Side-chain swaps in a minibinder against an XRE family regulator

The target was an XRE family transcriptional regulator from the Terrabacteria group, or possibly one domain of it. Its binding site spanned several helices and neighboring loops, mixing hydrophobic side chains with charged ones.

Target sequence: MAGKPQAEKAVERFPELGCFAVAVRRIVYEKGMTLDNAIKKSGISKSAWFAGMAGSGGKPSRLPSLASFFAIADGLGITPEELIAAMRKEAEVREKSNGERAENDE

Starting minibinder, 71 residues: MRGNRTYTKREIIEMAQTIVKLFGPYWLLIATLVVKYLDERTDDLDAEFTVDEVDELWDQAMDRFFELEAQ

Predicted starting complex, target first:
């Protein structure tokens, strides 16, 4: 995919983009939703939903698009502001965990 | 299998503006590029674009952003 090297650069520059899938899964869990119902409410296909999730664990093959981001927020029943806040929270947790692991290994 | 959700040009412009508001000034260039590429596609604010078409515009803007950053 032509976008894979750019996706890695994007996450390096904007770390919260690498936490999109984790944030979405946490929200689904915390709200007690089913994933199928969230996807249905979003109005996008399952393939479009999961395309935005691939690689968000720090090795992105693709990032969520503008349209997918807003559609997924609708599917979760939250505002774009809440989704971004969740992504940032996950990015902070990931950064803290990496620092603690590196410190412990020393 | 396939979603039929669309956004109008007007809505895409509003979404780009929202991204700048929420993510901050780093995204201003990316949002500006999305609007520029959208303007190149149509002058009709009510023209509809599929999620895939918006994804393409976003990918194009991101690619351009990193090209400029590398200079």
């Amino acid at each position: 995919m032509a976008g894979k090297p750019q996706a890695e650069k994007a996450v390096e520059r904007f770390p919260e983009l690498g936490c999109f899938a984790v944030a979405v899964r946490r929200i689904v869990y915390e709200k007690g939703m089913t994933l199928d119902n969230a996807i249905k409410k979003s109005g996008i296909s399952k393939s479009a939903w999961f395309a935005g999730m691939a690689g968000s664990g720090g090795k992105p093959s693709r990032l969520p698009s503008l349209a997918s981001f807003f559609a997924i927020a609708d599917g979760l029943g939250i505002t774009p502001e809440e989704l971004i806040a969740a992504m940032r929270k996950e990015a902070e947790v990931r950064e803290k965990s990496n620092g603690e692991r590196a410190e412990n290994d020393e | 299998m396939r979603g039929n959700r669309t956004y109008t040009k007007r809505e895409i412009i509003e979404m780009a503006q929202t991204i700048v508001k929420l993510f901050g000034p780093y995204w201003l260039l990316i949002a500006t590029l999305v609007v520029k590429y959208l303007d190149e596609r149509t002058d009709d604010l009510d023209a509809e674009f599929t999620v895939d078409e918006v994804d393409e515009l976003w990918d194009q803007a991101m690619d351009r952003f990193f090209e400029l950053e590398a200079q």

On the target, F14, L17, L66, F70 and I84 offered nonpolar surface, while R13, R62 and D74 offered charges. All structures and outcomes here were computed, and none was measured. Each mutant was compared with the baseline, meaning the best design up to that point. Residues below belong to the binder unless identified as the target's.

1. The swap F66→L replaced a ring in helix 3 that lay against target Q6, K9, A10 and R13. As I read the prediction, it was a non-event for binding. Leucine reached only target Q6 and K9, which suggested that a smaller hydrophobic group could suffice here. The baseline kept F66.

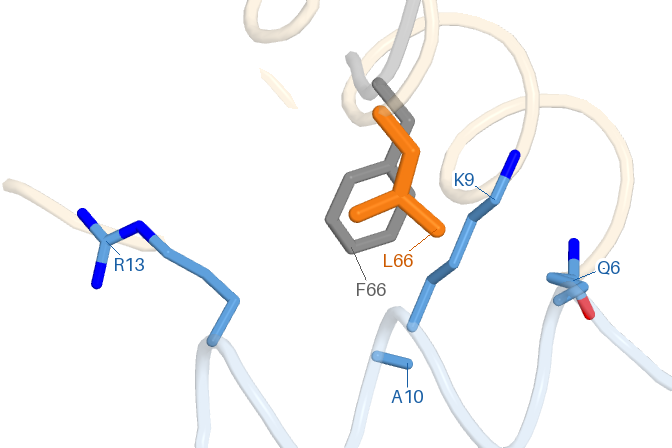
F66→L beside target Q6, K9, A10 and R13, with the old side chain gray, the new one orange and target residues blue. Here and below, any dashes link polar atoms that lie close in one sampled model; the description keeps to bonds found in a majority of the models.

2. In helix 2, W27→I removed an indole that rested on target F14 and L17. Binding was expected to stay level with the baseline. Isoleucine held target F14 but not L17, and binder L22 lost target P80. The full bulk of tryptophan appeared dispensable, but the swap was not kept.

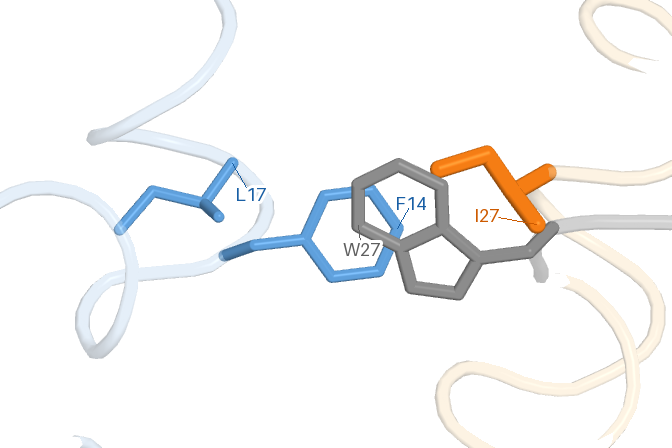
W27→I beside target F14 and L17.

3. This mutant paired R2→P, at a loop residue that grazed target S45, with F23→M, at a helix 1 residue lying against target E16 and I84. Our model suggested that the pair enhanced recognition of the target, and it became the baseline. P2 had no lasting contact, M23 kept the ring's partners, and D55 gained a hydrogen bond to target S68. A stiffer loop or a more adaptable side chain at 23 may have helped, but neither swap was tested alone.

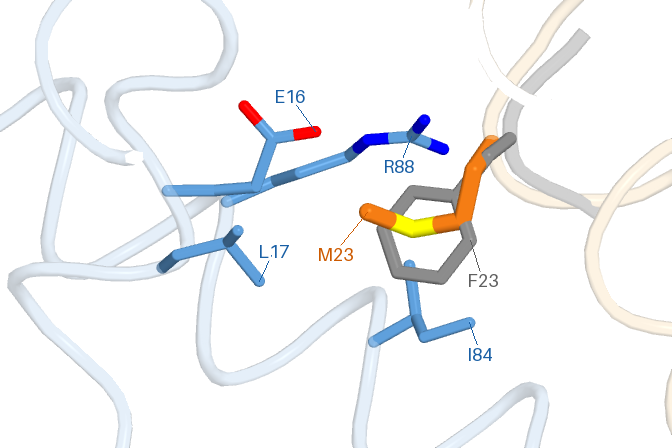
F23→M among target E16, L17, I84 and R88.

4. W27→Y and W58→N replaced two tryptophans, the first touching target F14 and L17, the second, in helix 3, touching target S65 and L66. The model returned unaltered binding, so the baseline stood. Y27 made no stable contact, while N58 stayed against target S65 and hydrogen-bonded to the backbone of target L66. That bond may have offset the lost packing.

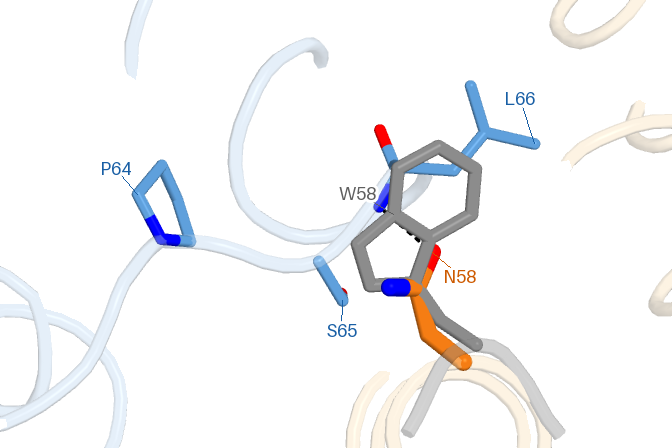
W58→N beside target P64, S65 and L66.

5. Y26→E put an acid in helix 2 where tyrosine had leaned on target R13 and F14. Per the model, it probably boosted affinity, and it was carried forward. E26 kept target F14, I30 and F65 gained target F14 and R13 respectively, and the M23 backbone hydrogen-bonded to target R88. Negative charge near target R13 plausibly helped, although E26 formed no salt bridge in this structure.

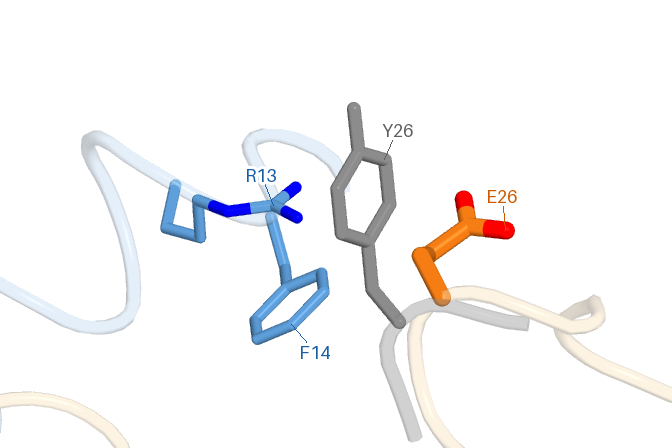
Y26→E beside target R13 and F14.

6. E69→Q neutralized a helix 3 residue that lay against target R13 and formed a salt bridge with it. To my eye, predicted binding was unmoved, and E69 stayed. Glutamine hydrogen-bonded to the same arginine, perhaps an adequate substitute. Among other shifts, F66 lost target R13 and M23 lost its bond to target R88.

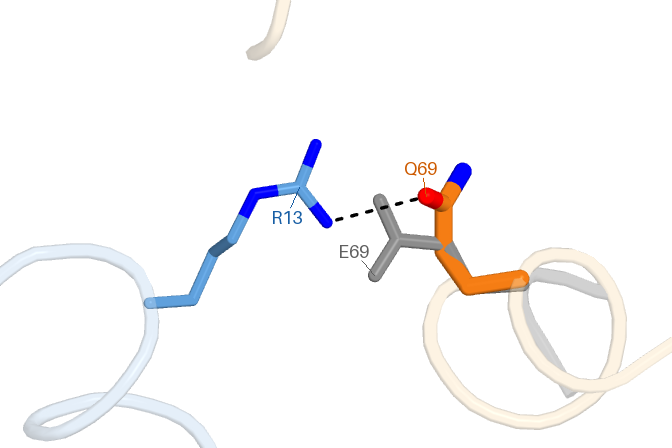
E69→Q beside target R13.

7. W27→F shrank the aromatic group that touched target F14 and L17. With this mutant, binding was expected to increase, and it became the baseline. F27 touched only target F14. Elsewhere, M15 gained target A67, and D55 traded its hydrogen bond to target S65 for bonds to the backbone of target L66 and A67, though M23 and I30 lost contacts. Since isoleucine had also reached target F14 without benefit, the compact ring may have let the wider interface settle better.

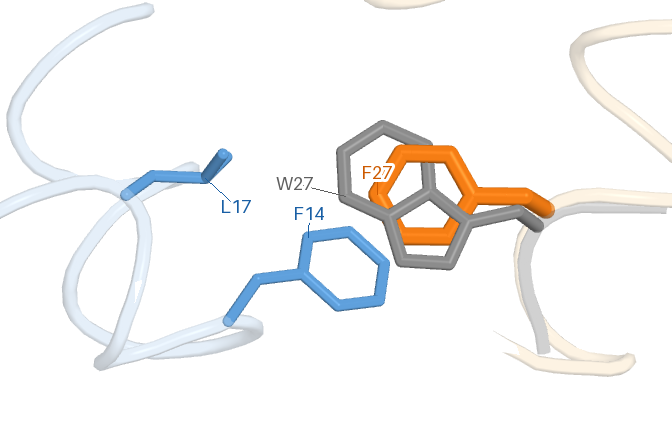
W27→F beside target F14 and L17.

8. M1→S changed a terminal residue with no persistent contact, while E69→Q again removed the charge paired with target R13. Our model pointed to enhanced recognition, and both swaps were kept. S1 brushed target G43, Q69 had no regular partner, and E26 now formed the salt bridge to target R13, which F66 no longer touched. That handover may have helped, but E69→Q alone had been neutral on an earlier baseline, so the credit could not be assigned.

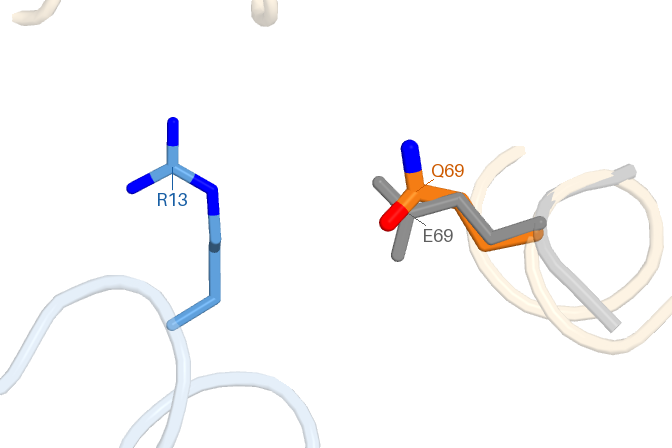
E69→Q shown with target R13.

9. N4→D in the opening loop and I12→V in helix 1 altered residues that only skimmed target G43 and L66, respectively. Computed binding came out unaltered, and neither was kept. The new side chains made the same faint contacts, so both positions were probably too peripheral for such modest changes to matter.

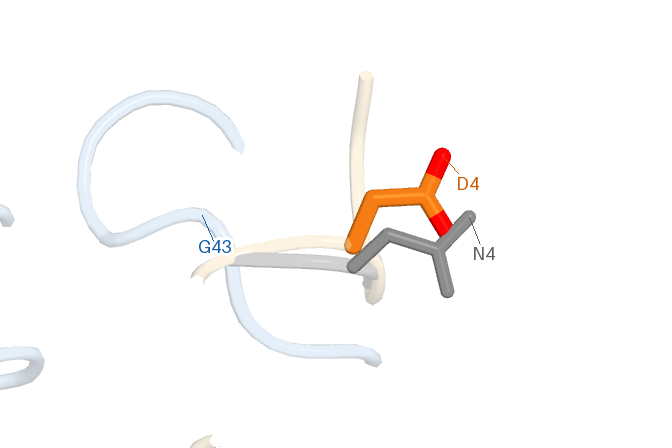
N4→D beside target G43.

10. M23→Y replaced the methionine against target E16 and I84, and D63→L replaced a helix 3 aspartate hydrogen-bonded to target Q6. Per the model, the pair probably lowered affinity sharply, and it was dropped. Y23 kept the same partners, but L63 scarcely reached target Q6, and the D59 backbone also lost its bond to that glutamine. Lost polar bonding was a plausible cause, though a poor fit of tyrosine could not be excluded.

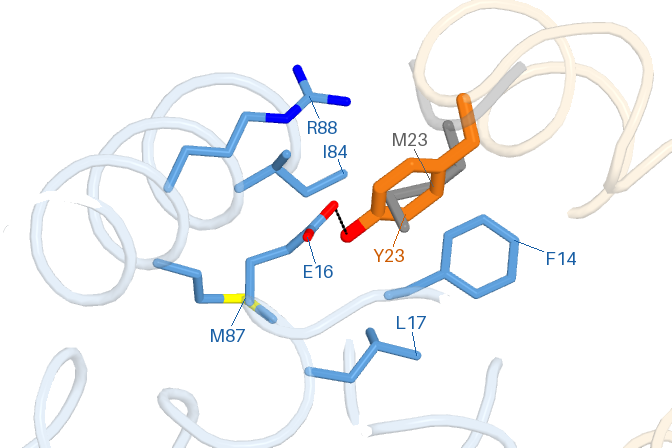
M23→Y among target F14, E16, L17, I84, M87 and R88.

11. V54→I enlarged a helix 3 side chain that sat on target A67. The way I saw the prediction, this made no real difference to binding. Isoleucine met the same alanine, its extra carbon apparently finding nothing new, and valine stayed.

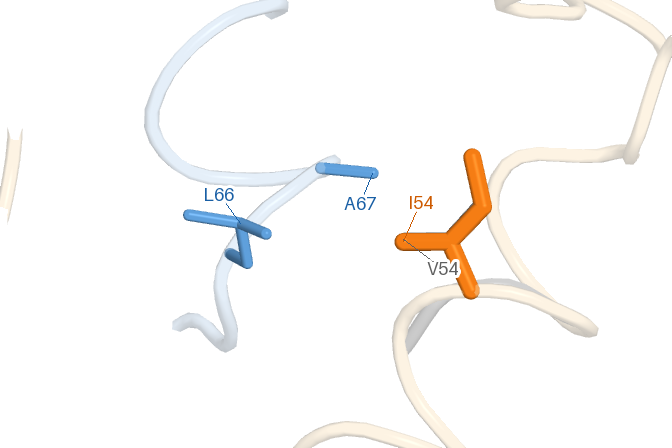
V54→I beside target L66 and A67.

12. F27→V removed the ring on target F14, and F66→H made the ring against target Q6, K9 and A10 more polar. Binding was expected to fall far below the baseline, which was retained. V27 had no dependable contact and H66 kept only target Q6. M15 and D55 also lost packing against target A67, and D59 lost its bond to target Q6. Weakening two hydrophobic contacts together probably loosened the interface, with each swap's share unknown.

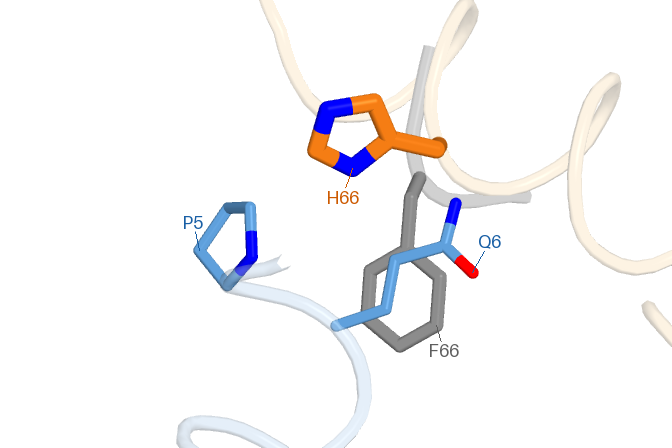
F66→H near target P5 and Q6, with the old binder laid onto the new pose.

13. E26→D shortened the acid touching target R13 and F14. Its companion in helix 3, D55→L, removed a salt bridge to target R62 and hydrogen bonds to the backbone of target L66, A67 and S68. Our model suggested that the pair severely hindered recognition, and it was discarded. D26 kept its contacts, whereas L55 merely rested on target R62 and S65, and contacts shifted around R5, Y7 and V51. Losing the carboxylate at 55 seemed the likelier cause, since leucine cannot replace its bonds, but that swap was not isolated.

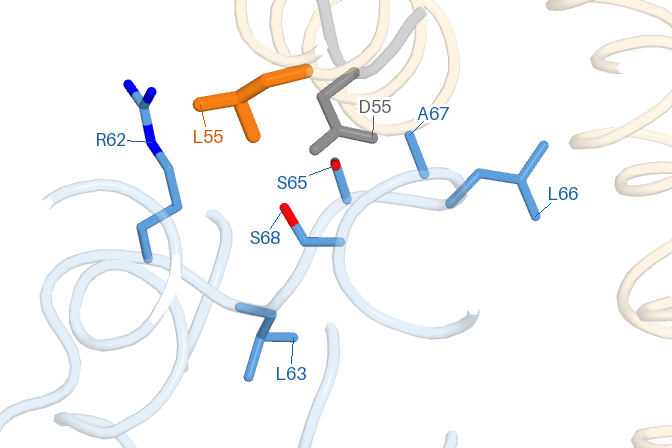
D55→L among target R62, L63, S65, L66, A67 and S68.

14. F66→N put a small amide in place of the ring against target Q6, K9 and A10. The model returned impaired binding, so F66 remained. Asparagine only grazed target Q6, and M15 lost target A67. Given that leucine had been tolerated, the position seemed to need hydrophobic bulk more than aromaticity.

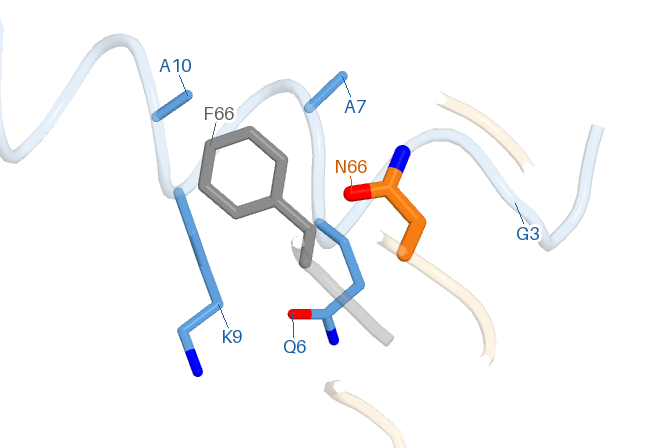
F66→N near target G3, Q6, A7, K9 and A10.

15. D63→E lengthened the acid bonded to target Q6, while F66→L replaced the ring on target Q6, K9 and A10. Per the model, affinity probably did not change, and the baseline held. E63 touched target Q6 without the hydrogen bond, and binder L66 kept all the ring's partners. This again suggested that leucine sufficed, and that the D63 bond was not essential by itself.

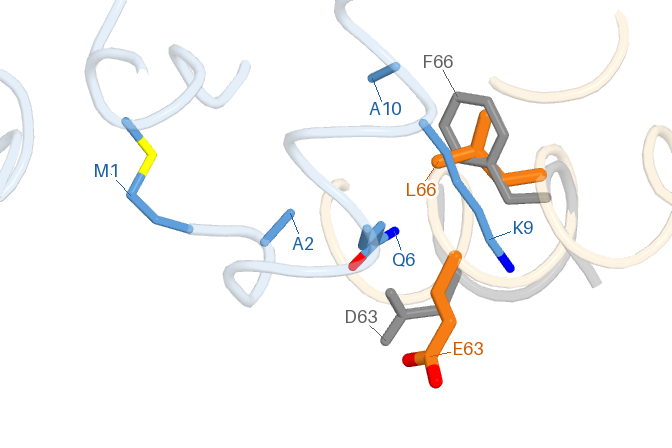
F66→L and D63→E near target M1, A2, Q6, K9 and A10.

16. I19→V trimmed a helix 1 residue nestled against target L66, F69 and F70, and M62→I changed a helix 3 residue in light contact with target Q6, A10 and L63. I read the prediction as a draw for binding, and neither swap was kept. V19 only brushed target L66 and F70, while I62 settled against target L63. D59 gained a salt bridge to target R62, but it and D63 lost their bonds to target Q6. Gains and losses may have cancelled.

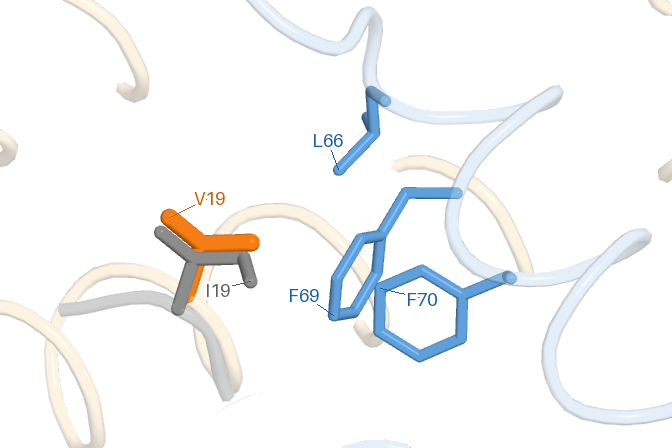
I19→V beside target L66, F69 and F70.

The best design overall was mutant 8, carrying M1→S, R2→P, F23→M, Y26→E, W27→F and E69→Q. Its predicted binding ranked far above the start, and its interface was modelled with confidence.

Final sequence: SPGNRTYTKREIIEMAQTIVKLMGPEFLLIATLVVKYLDERTDDLDAEFTVDEVDELWDQAMDRFFELQAQ

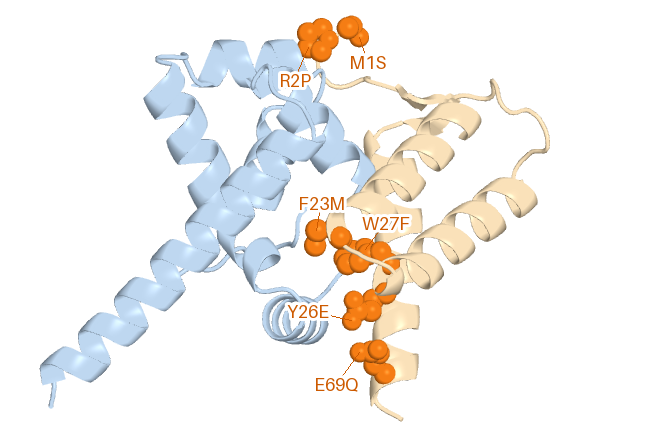
The whole final complex, with the target pale blue, the binder pale orange and side chains that differ from the start as orange spheres.

The predictions favored a binder that combined hydrophobic packing with well-placed charges. M15, T18, I19 and L22 covered the target surface around L66, F70 and I84. Y7, V51 and V54 met target A67, and R5 paired with target D74. Most of these binder positions were never varied, so their roles rested on modelled contacts alone.

Among the varied positions, the predictions favored glutamate at 26 near target R13, phenylalanine at 27 on target F14, and phenylalanine or leucine at 66 along target Q6, K9 and A10. Paired swaps gave less direct support to methionine at 23 and to aspartate at 55, which bonded to target R62 and the nearby target backbone. The predictions argued against a small polar residue at 66, and most strongly against the combinations of Y23 with L63, V27 with H66, and D26 with L55, each of which cost the binder either hydrogen bonds or hydrophobic cover.